Side-chain replacements in an antibody Fv designed against nitrate reductase

The target was a nitrate reductase from Pseudomonadota, possibly a single domain of the protein. Its site combined short helices with loops and presented neighbouring aromatic side chains.

Target sequence: MLGRVRKNPERLQAIERVTQWTRARFGLPKEAAISVAELACTLPGCAPLETVVMFWIAEQRHQFKVFKPVAEVVVDDLPYAWLKDALAVQEGVGWDCC

Starting Fv: VH: QVQLQESGPGLVKPSETLSLTCTVSGFSIHEYHDHWVRQAPGKGLEWLGVILSSGRTAYNTPFTSRLTISVDTSKNQFSLKLSSVTAADTAVYYCARSNGESLEHWGQGTLVTVSS VL: EIVLTQSPDFQSVTPKEKVTITCRASQSIGDSLHWYQQKPDQSPKLLIKHGDELHSGIPSRFSGSGSGTDFTLTINSLEAEDAATYYCQQALSKPQTFGQGTKLEIK

This is the structural model for those sequences.
Amino acid sequence: MLGRVRKNPERLQAIERVTQWTRARFGLPKEAAISVAELACTLPGCAPLETVVMFWIAEQRHQFKVFKPVAEVVVDDLPYAWLKDALAVQEGVGWDCC
Amino acid sequence: QVQLQESGPGLVKPSETLSLTCTVSGFSIHEYHDHWVRQAPGKGLEWLGVILSSGRTAYNTPFTSRLTISVDTSKNQFSLKLSSVTAADTAVYYCARSNGESLEHWGQGTLVTVSS
Amino acid sequence: EIVLTQSPDFQSVTPKEKVTITCRASQSIGDSLHWYQQKPDQSPKLLIKHGDELHSGIPSRFSGSGSGTDFTLTINSLEAEDAATYYCQQALSKPQTFGQGTKLEIK
Repeated sequence: MLGRVRKNPERLQAIERVTQWTRARFGLPKEAAISVAELACTLPGCAPLETVVMFWIAEQRHQFKVFKPVAEVVVDDLPYAWLKDALAVQEGVGWDCC
Repeated sequence: QVQLQESGPGLVKPSETLSLTCTVSGFSIHEYHDHWVRQAPGKGLEWLGVILSSGRTAYNTPFTSRLTISVDTSKNQFSLKLSSVTAADTAVYYCARSNGESLEHWGQGTLVTVSS
Repeated sequence: EIVLTQSPDFQSVTPKEKVTITCRASQSIGDSLHWYQQKPDQSPKLLIKHGDELHSGIPSRFSGSGSGTDFTLTINSLEAEDAATYYCQQALSKPQTFGQGTKLEIK
């Protein structure tokens, strides 16, 4: 187990906060799928940890990043509510850090 | 330290296209949104639109048909094109960058005069 | 569109006095109100975020208060360099809007 993912209440609480903030900011229903993940990045000039938030409206994936560990994300880091449609990910876009 | 600098022609003829570029320098680990704001002589500030690093945009409604904002991430630049200009488009044009809701970084501004 | 109305439009003030500028939103914007200073022939400069949060590098004589629809910018002990036009701004709704501005002059 390496003493890892089993015990991370601070990170789990932060994920829940960001999830709730995302739902509120973009007016998403209770059943909307929202995913919050931390990505490690080793590219030069990039934050070593970044937070990726994804949410789905119908089958359309929407996404934004905050270039901080999830525990450091604050509500003001979230995109403007009126940018919701601009957060739609175009077909074929993958998961890259930075 | 993020720095922004506007560039482009200061004089544009009526009915033509106003074209400006903002060059961004400095390093930041925060995701930014890049804006154009203008100020007619002696008047207040008017928000024109925003572009994300993805190239997605949102525009102030009166400008939707005439305004194009684009980004070139390889040059660390974003640009404004405003078509079919009239004297009413004479203003100081600012580029700005936000880290949240507020516009924390501003360019020096460039005056564009629309005149025959 | 959210209209921001500032008061007063213009004020002539004596150095070292306290100055209060107000901004009223046409609908509630929570704490999503930001203040900028613009000196003659300069670009705007962020002063206050989210109604009351002083931006980095801004002198402590500046402060902000309010939420909902009524917001106040206060300058304690005005200095000559504070002669400028002050704008409030909201970005809660598109389009982002600014108040019409309040011009302060020093007597």

Every structure and every statement about binding below came from computation, and none from experiment. Residues were numbered sequentially along each chain, not by an antibody scheme. Antibody residues are marked heavy or light, and all others belong to the target.

In the starting model, heavy Trp47, Val50 and Ala58 and light Lys94 and Gln96 surrounded target Trp82. Heavy His35, the heavy CDR3 loop and light Ala91 held target Tyr80, while heavy Arg56 reached target Ala86 and Ala88. Each step was made from, and compared with, the best design so far, called the parent sequence.

1. Changing heavy histidine 30 to serine was predicted to diminish binding. The CDR1 histidine had only grazed target Phe67 and Lys68, whereas serine formed a hydrogen bond to the backbone of Cys98. These contacts did not explain the decline.

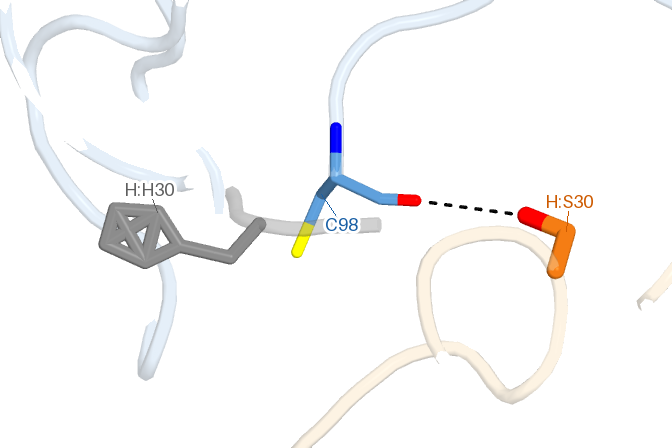
Heavy histidine 30 (gray, overlaid on the new pose) to serine (orange), with target Cys98 (blue). Throughout, dashed lines are the polar contacts of just the one model drawn; the text counts only contacts that most of the models share.

2. Changing heavy arginine 56 to asparagine and light lysine 94 to valine gave a far poorer predicted binder. The arginine, in heavy CDR2, had rested on target Ala86 and bonded to the Ala88 backbone, and the lysine, in light CDR3, had lain against Trp82. The variant could not be placed reliably on the target, so its contacts were unknown, and neither replacement could be singled out.

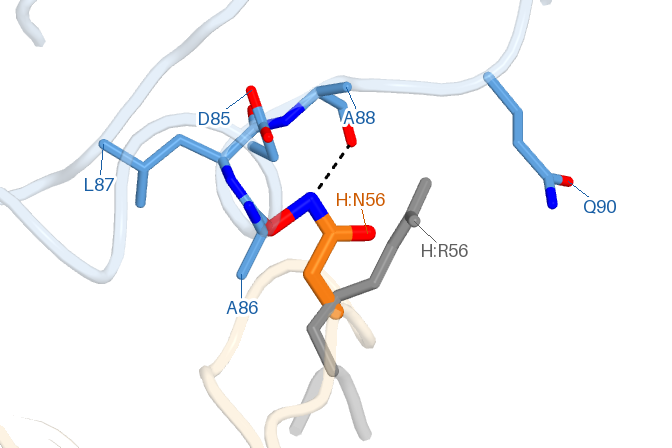
Heavy arginine 56 to asparagine, with target Asp85 through Ala88 and Gln90.

3. The replacement of heavy glutamate 31 to methionine was predicted to improve binding and was carried forward. Glutamate had contacted target Phe67 and bonded to the Lys65 backbone. Methionine gave up that bond but lay against both Phe67 and Cys46, suggesting that this nonpolar patch suited a flexible hydrophobic side chain. Heavy His30 also gained contact with Cys98, and heavy Leu52 with Leu83.

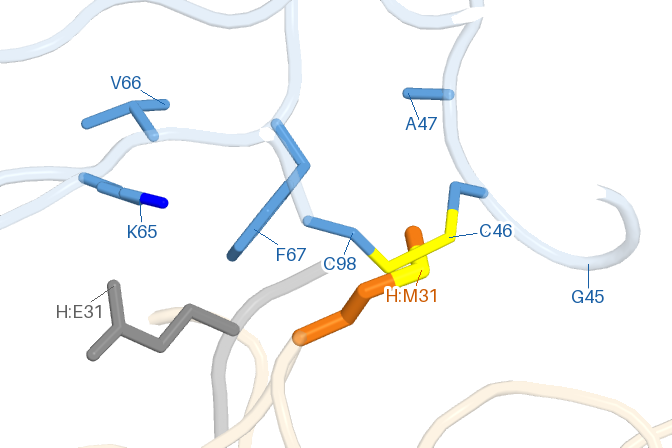
Heavy glutamate 31 to methionine, with target residues including Cys46, Lys65 and Phe67.

4. Together, heavy arginine 56 to aspartate and heavy serine 102 to isoleucine were predicted to impair binding severely. Aspartate still touched target Ala86 but lacked arginine's hydrogen bonds to the Asp85 and Ala88 backbone. Isoleucine, in CDR3, met Asp76, where serine had made no lasting contact. Either the loss of hydrogen-bond donors or a nonpolar group against a carboxylate could have been responsible.

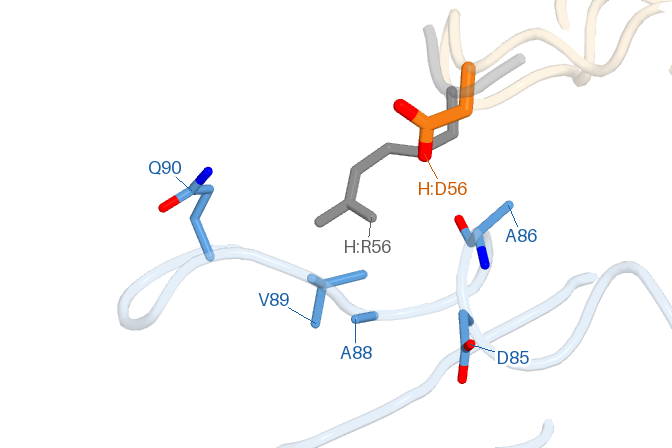
Heavy arginine 56 to aspartate, with target residues including Asp85, Ala86 and Ala88.

5. Changing light leucine 92 to tyrosine produced a much poorer predicted binder. At this CDR3 position, both side chains merely brushed target Trp82. However, heavy Val50 and light Gln96 lost their contacts with that tryptophan, and heavy Glu104 approached the likewise negative Asp76. The larger ring may therefore have disturbed the interface indirectly.

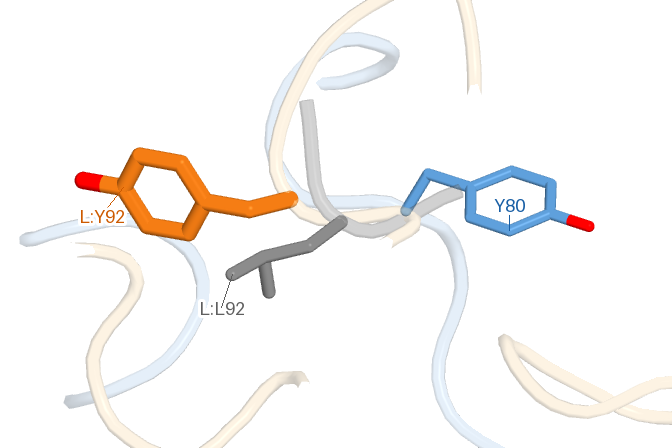
Light leucine 92 to tyrosine, with target Tyr80.

6. Changing light glutamine 96 to proline was predicted to boost binding, and the variant became the parent sequence. Both residues sat against target Trp82. Proline may have offered the indole ring a better nonpolar surface or stiffened light CDR3, although the contacts did not establish either. The gain came despite light Asp31 moving near target Asp76.

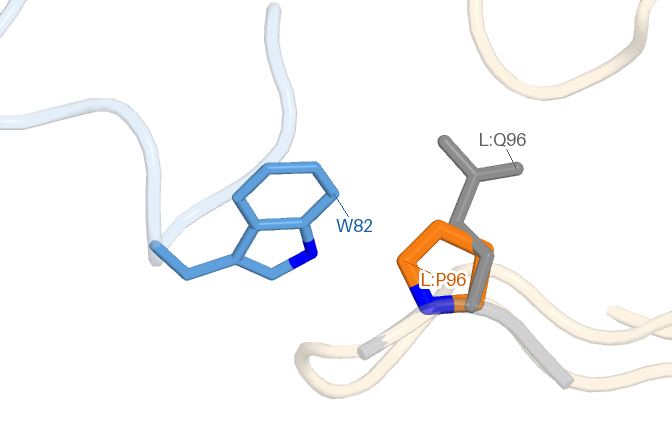
Light glutamine 96 to proline, with target Trp82.

7. The pairing of heavy arginine 56 to phenylalanine with heavy serine 98 to glycine was predicted to diminish binding. Phenylalanine lay against target Leu83 and Ala86, but its ring could not reproduce the hydrogen bonds to Asp85 and Ala88. Glycine, in CDR3, lost serine's marginal contact with Tyr80. The new packing apparently failed to offset the losses, though the two replacements were not separated.

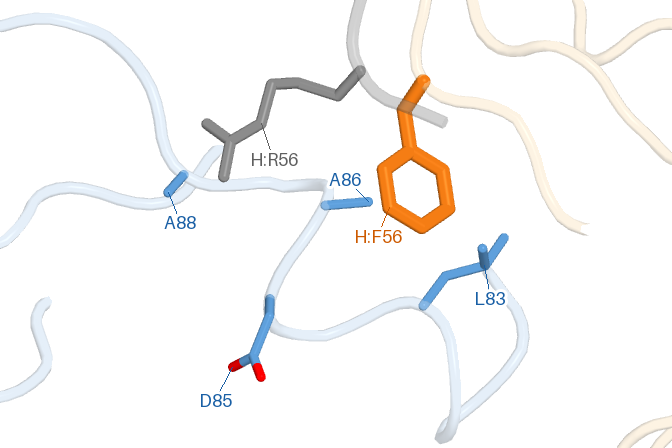
Heavy arginine 56 to phenylalanine, with target Leu83, Asp85, Ala86 and Ala88.

8. With heavy serine 28 changed to leucine and light alanine 91 to methionine, the Fv was a poorer predicted binder. The CDR1 serine had shared a main-chain hydrogen bond with target Gly45, whereas leucine only skimmed Cys46 and Cys98. Methionine, in light CDR3, kept alanine's contacts with Tyr80 and Trp82 and added packing against the latter, but heavy His35 parted from Tyr80 and heavy Met31 from Cys46. Either replacement could have caused the decline.

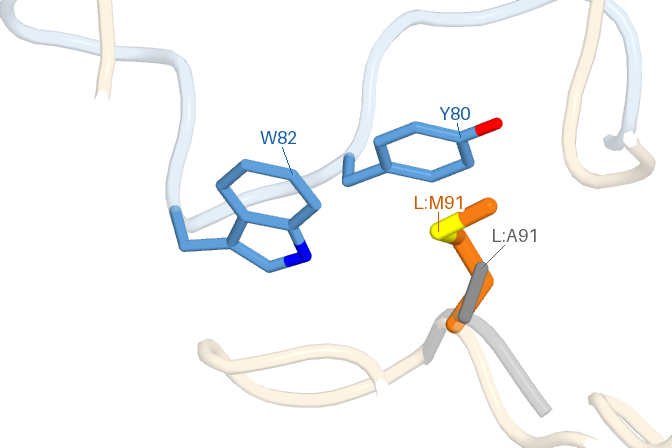
Light alanine 91 to methionine, with target Tyr80 and Trp82.

9. Changing heavy arginine 56 to lysine was predicted to impair binding greatly. Lysine retained the contact with target Ala86 and the bond to Ala88, but lost the bond to Asp85 without forming another. Heavy CDR1 also lost contacts with Gly45 and Cys46. Positive charge alone thus seemed insufficient, perhaps because arginine's broad guanidinium group can bridge backbone carbonyls more readily than lysine's single amine.

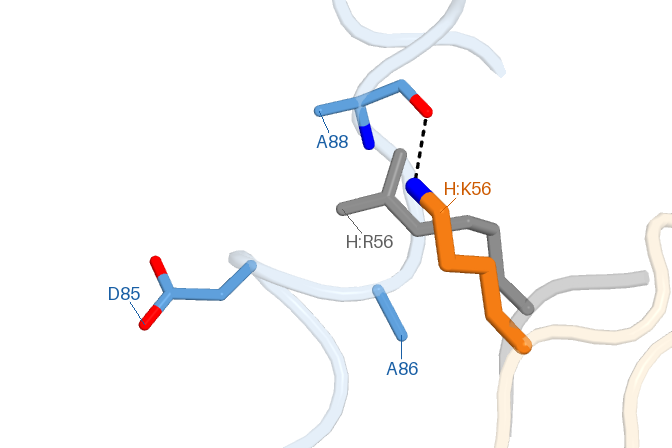
Heavy arginine 56 to lysine, with target Asp85, Ala86 and Ala88.

10. The replacement of light lysine 94 to histidine yielded a poorer predicted binder. Both side chains contacted target Trp82, while elsewhere heavy His30 lost its contact with Cys98. Lysine's flexible hydrocarbon stem may have fitted the indole better, but the local contacts gave no clear reason.

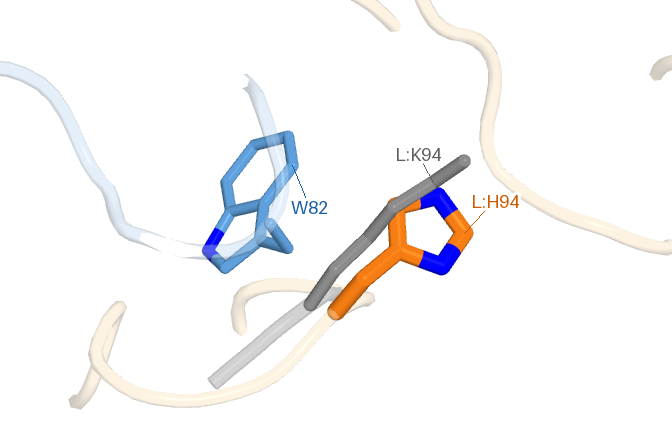
Light lysine 94 to histidine, with target Trp82.

11. Together, heavy serine 53 to aspartate and heavy glutamate 101 to threonine were predicted to improve binding, and both entered the parent sequence. The CDR2 aspartate just reached target Cys98, where serine had made no stable contact. In CDR3, threonine preserved glutamate's packing and main-chain hydrogen bond with Tyr80 while removing a negative charge beside Asp76. Heavy His33 also gained packing against Leu83, and heavy Ser98 against Tyr80. Relief of charge repulsion was a plausible cause, but neither replacement was tested alone.

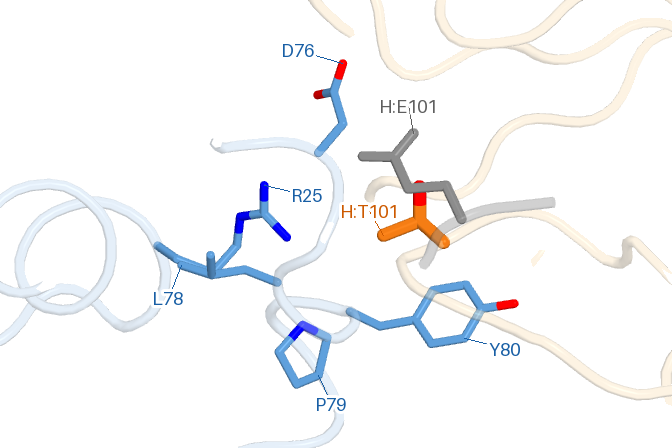
Heavy glutamate 101 to threonine, with target residues including Arg25, Asp76 and Tyr80.

12. Changing light alanine 91 to methionine, this time alone, was predicted to diminish binding. The packing against target Tyr80 and the main-chain bond to Trp82 persisted. Heavy CDR1, however, rearranged: heavy Ser28, His30 and Met31 lost contacts with Gly45, Cys98 and Cys46, respectively, while heavy Phe27 and Ile29 gained new ones. Extra bulk at the centre may have altered how the edge of the interface was seated.

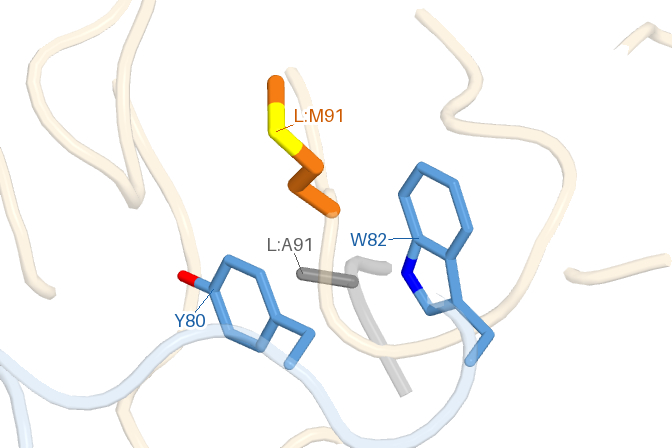
Light alanine 91 to methionine, beside target Tyr80 and Trp82.

13. Changing heavy serine 54 to asparagine and heavy arginine 56 to asparagine left predicted binding about the same, and the parent sequence was retained. Arginine's bond to target Asp85 disappeared, but heavy Asn56 bonded to the backbone of Ala86 and Ala88 and still rested on Ala86. Heavy Asn54 added a bond to the Ala86 backbone, where serine had had no steady partner. The new bonds may have compensated, which suggested that neutral donors could serve here in combination.

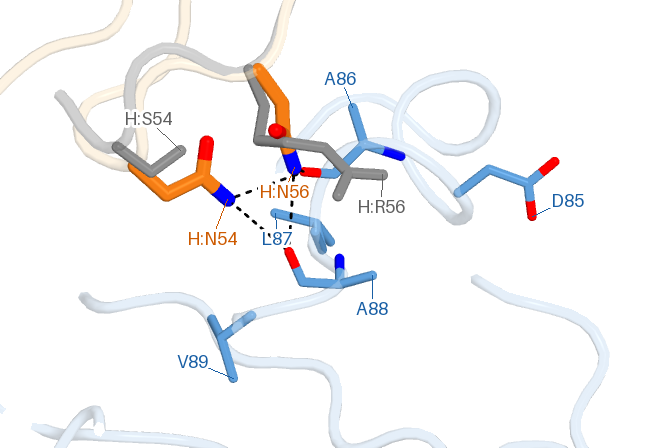
Heavy serine 54 and arginine 56, each to asparagine, with target Asp85 through Val89.

14. The pairing of heavy serine 28 to asparagine with light alanine 91 to methionine was predicted to impair binding. Asparagine lost the main-chain bond to target Gly45 and only grazed Cys46 and Cys98, while methionine kept alanine's contacts. The Fv shifted, bringing light Ser32 and His34 to Tyr80 and taking heavy His35 away from it. The result agreed with step 12, although asparagine's share remained unknown.

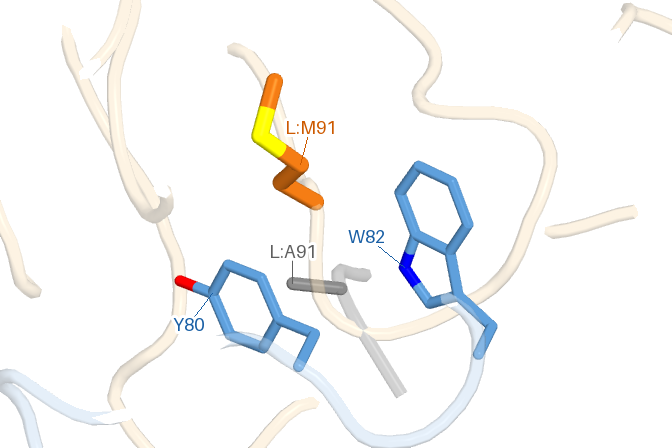
Light alanine 91 to methionine, shown with target Tyr80 and Trp82.

15. Changing heavy histidine 30 to leucine made no appreciable difference to predicted binding and was not carried forward. Both residues lay against target Cys98. Heavy Arg56 regained its bond to Ala88, while heavy His33 lost contact with Leu83. Taken with the serine of step 1, this suggested that side-chain bulk mattered more here than histidine's polarity.

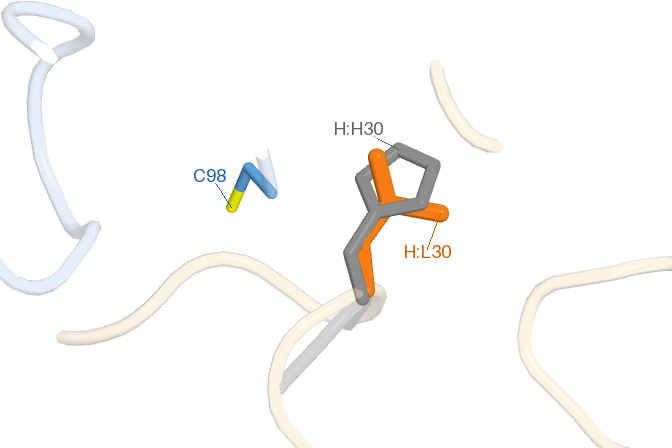
Heavy histidine 30 to leucine, with target Cys98.

The best design was the one from step 11, a far better predicted binder than the starting Fv, with a confidently modelled interface. It carried heavy Met31, Asp53 and Thr101 and light Pro96.

Final Fv: VH: QVQLQESGPGLVKPSETLSLTCTVSGFSIHMYHDHWVRQAPGKGLEWLGVILDSGRTAYNTPFTSRLTISVDTSKNQFSLKLSSVTAADTAVYYCARSNGTSLEHWGQGTLVTVSS VL: EIVLTQSPDFQSVTPKEKVTITCRASQSIGDSLHWYQQKPDQSPKLLIKHGDELHSGIPSRFSGSGSGTDFTLTINSLEAEDAATYYCQQALSKPPTFGQGTKLEIK

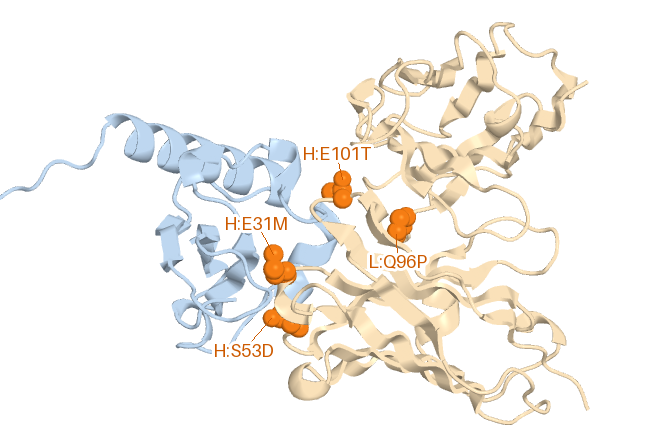
The final complex, with the target in pale blue, the Fv in pale orange and the side chains that differ from the start as orange spheres.

Overall, the predictions favored a binder that closely enclosed target Tyr80 and Trp82. Heavy His35, Ser98 and Thr101 and a small residue at light 91 held the tyrosine. Heavy Trp47 and Val50 and light Lys94 and Pro96 supplied nonpolar surface for the tryptophan, and heavy Leu52 covered nearby Leu83, Ala86 and Leu87. Around this core, the predictions favored a hydrophobic side chain at heavy 31 for Cys46 and Phe67, moderate bulk at heavy 30 and, probably, an uncharged residue at heavy 101 near Asp76. The target backbone from Asp85 to Ala88 was best served by hydrogen-bond donors, either heavy Arg56 or paired asparagines at heavy 54 and 56.

The replacements to avoid, by prediction, were lysine at heavy 56, serine at heavy 30, methionine at light 91, tyrosine at light 92 and histidine at light 94. Aspartate or phenylalanine at heavy 56 and replacements of heavy Ser28 were also disfavored, though they were tested only alongside other changes.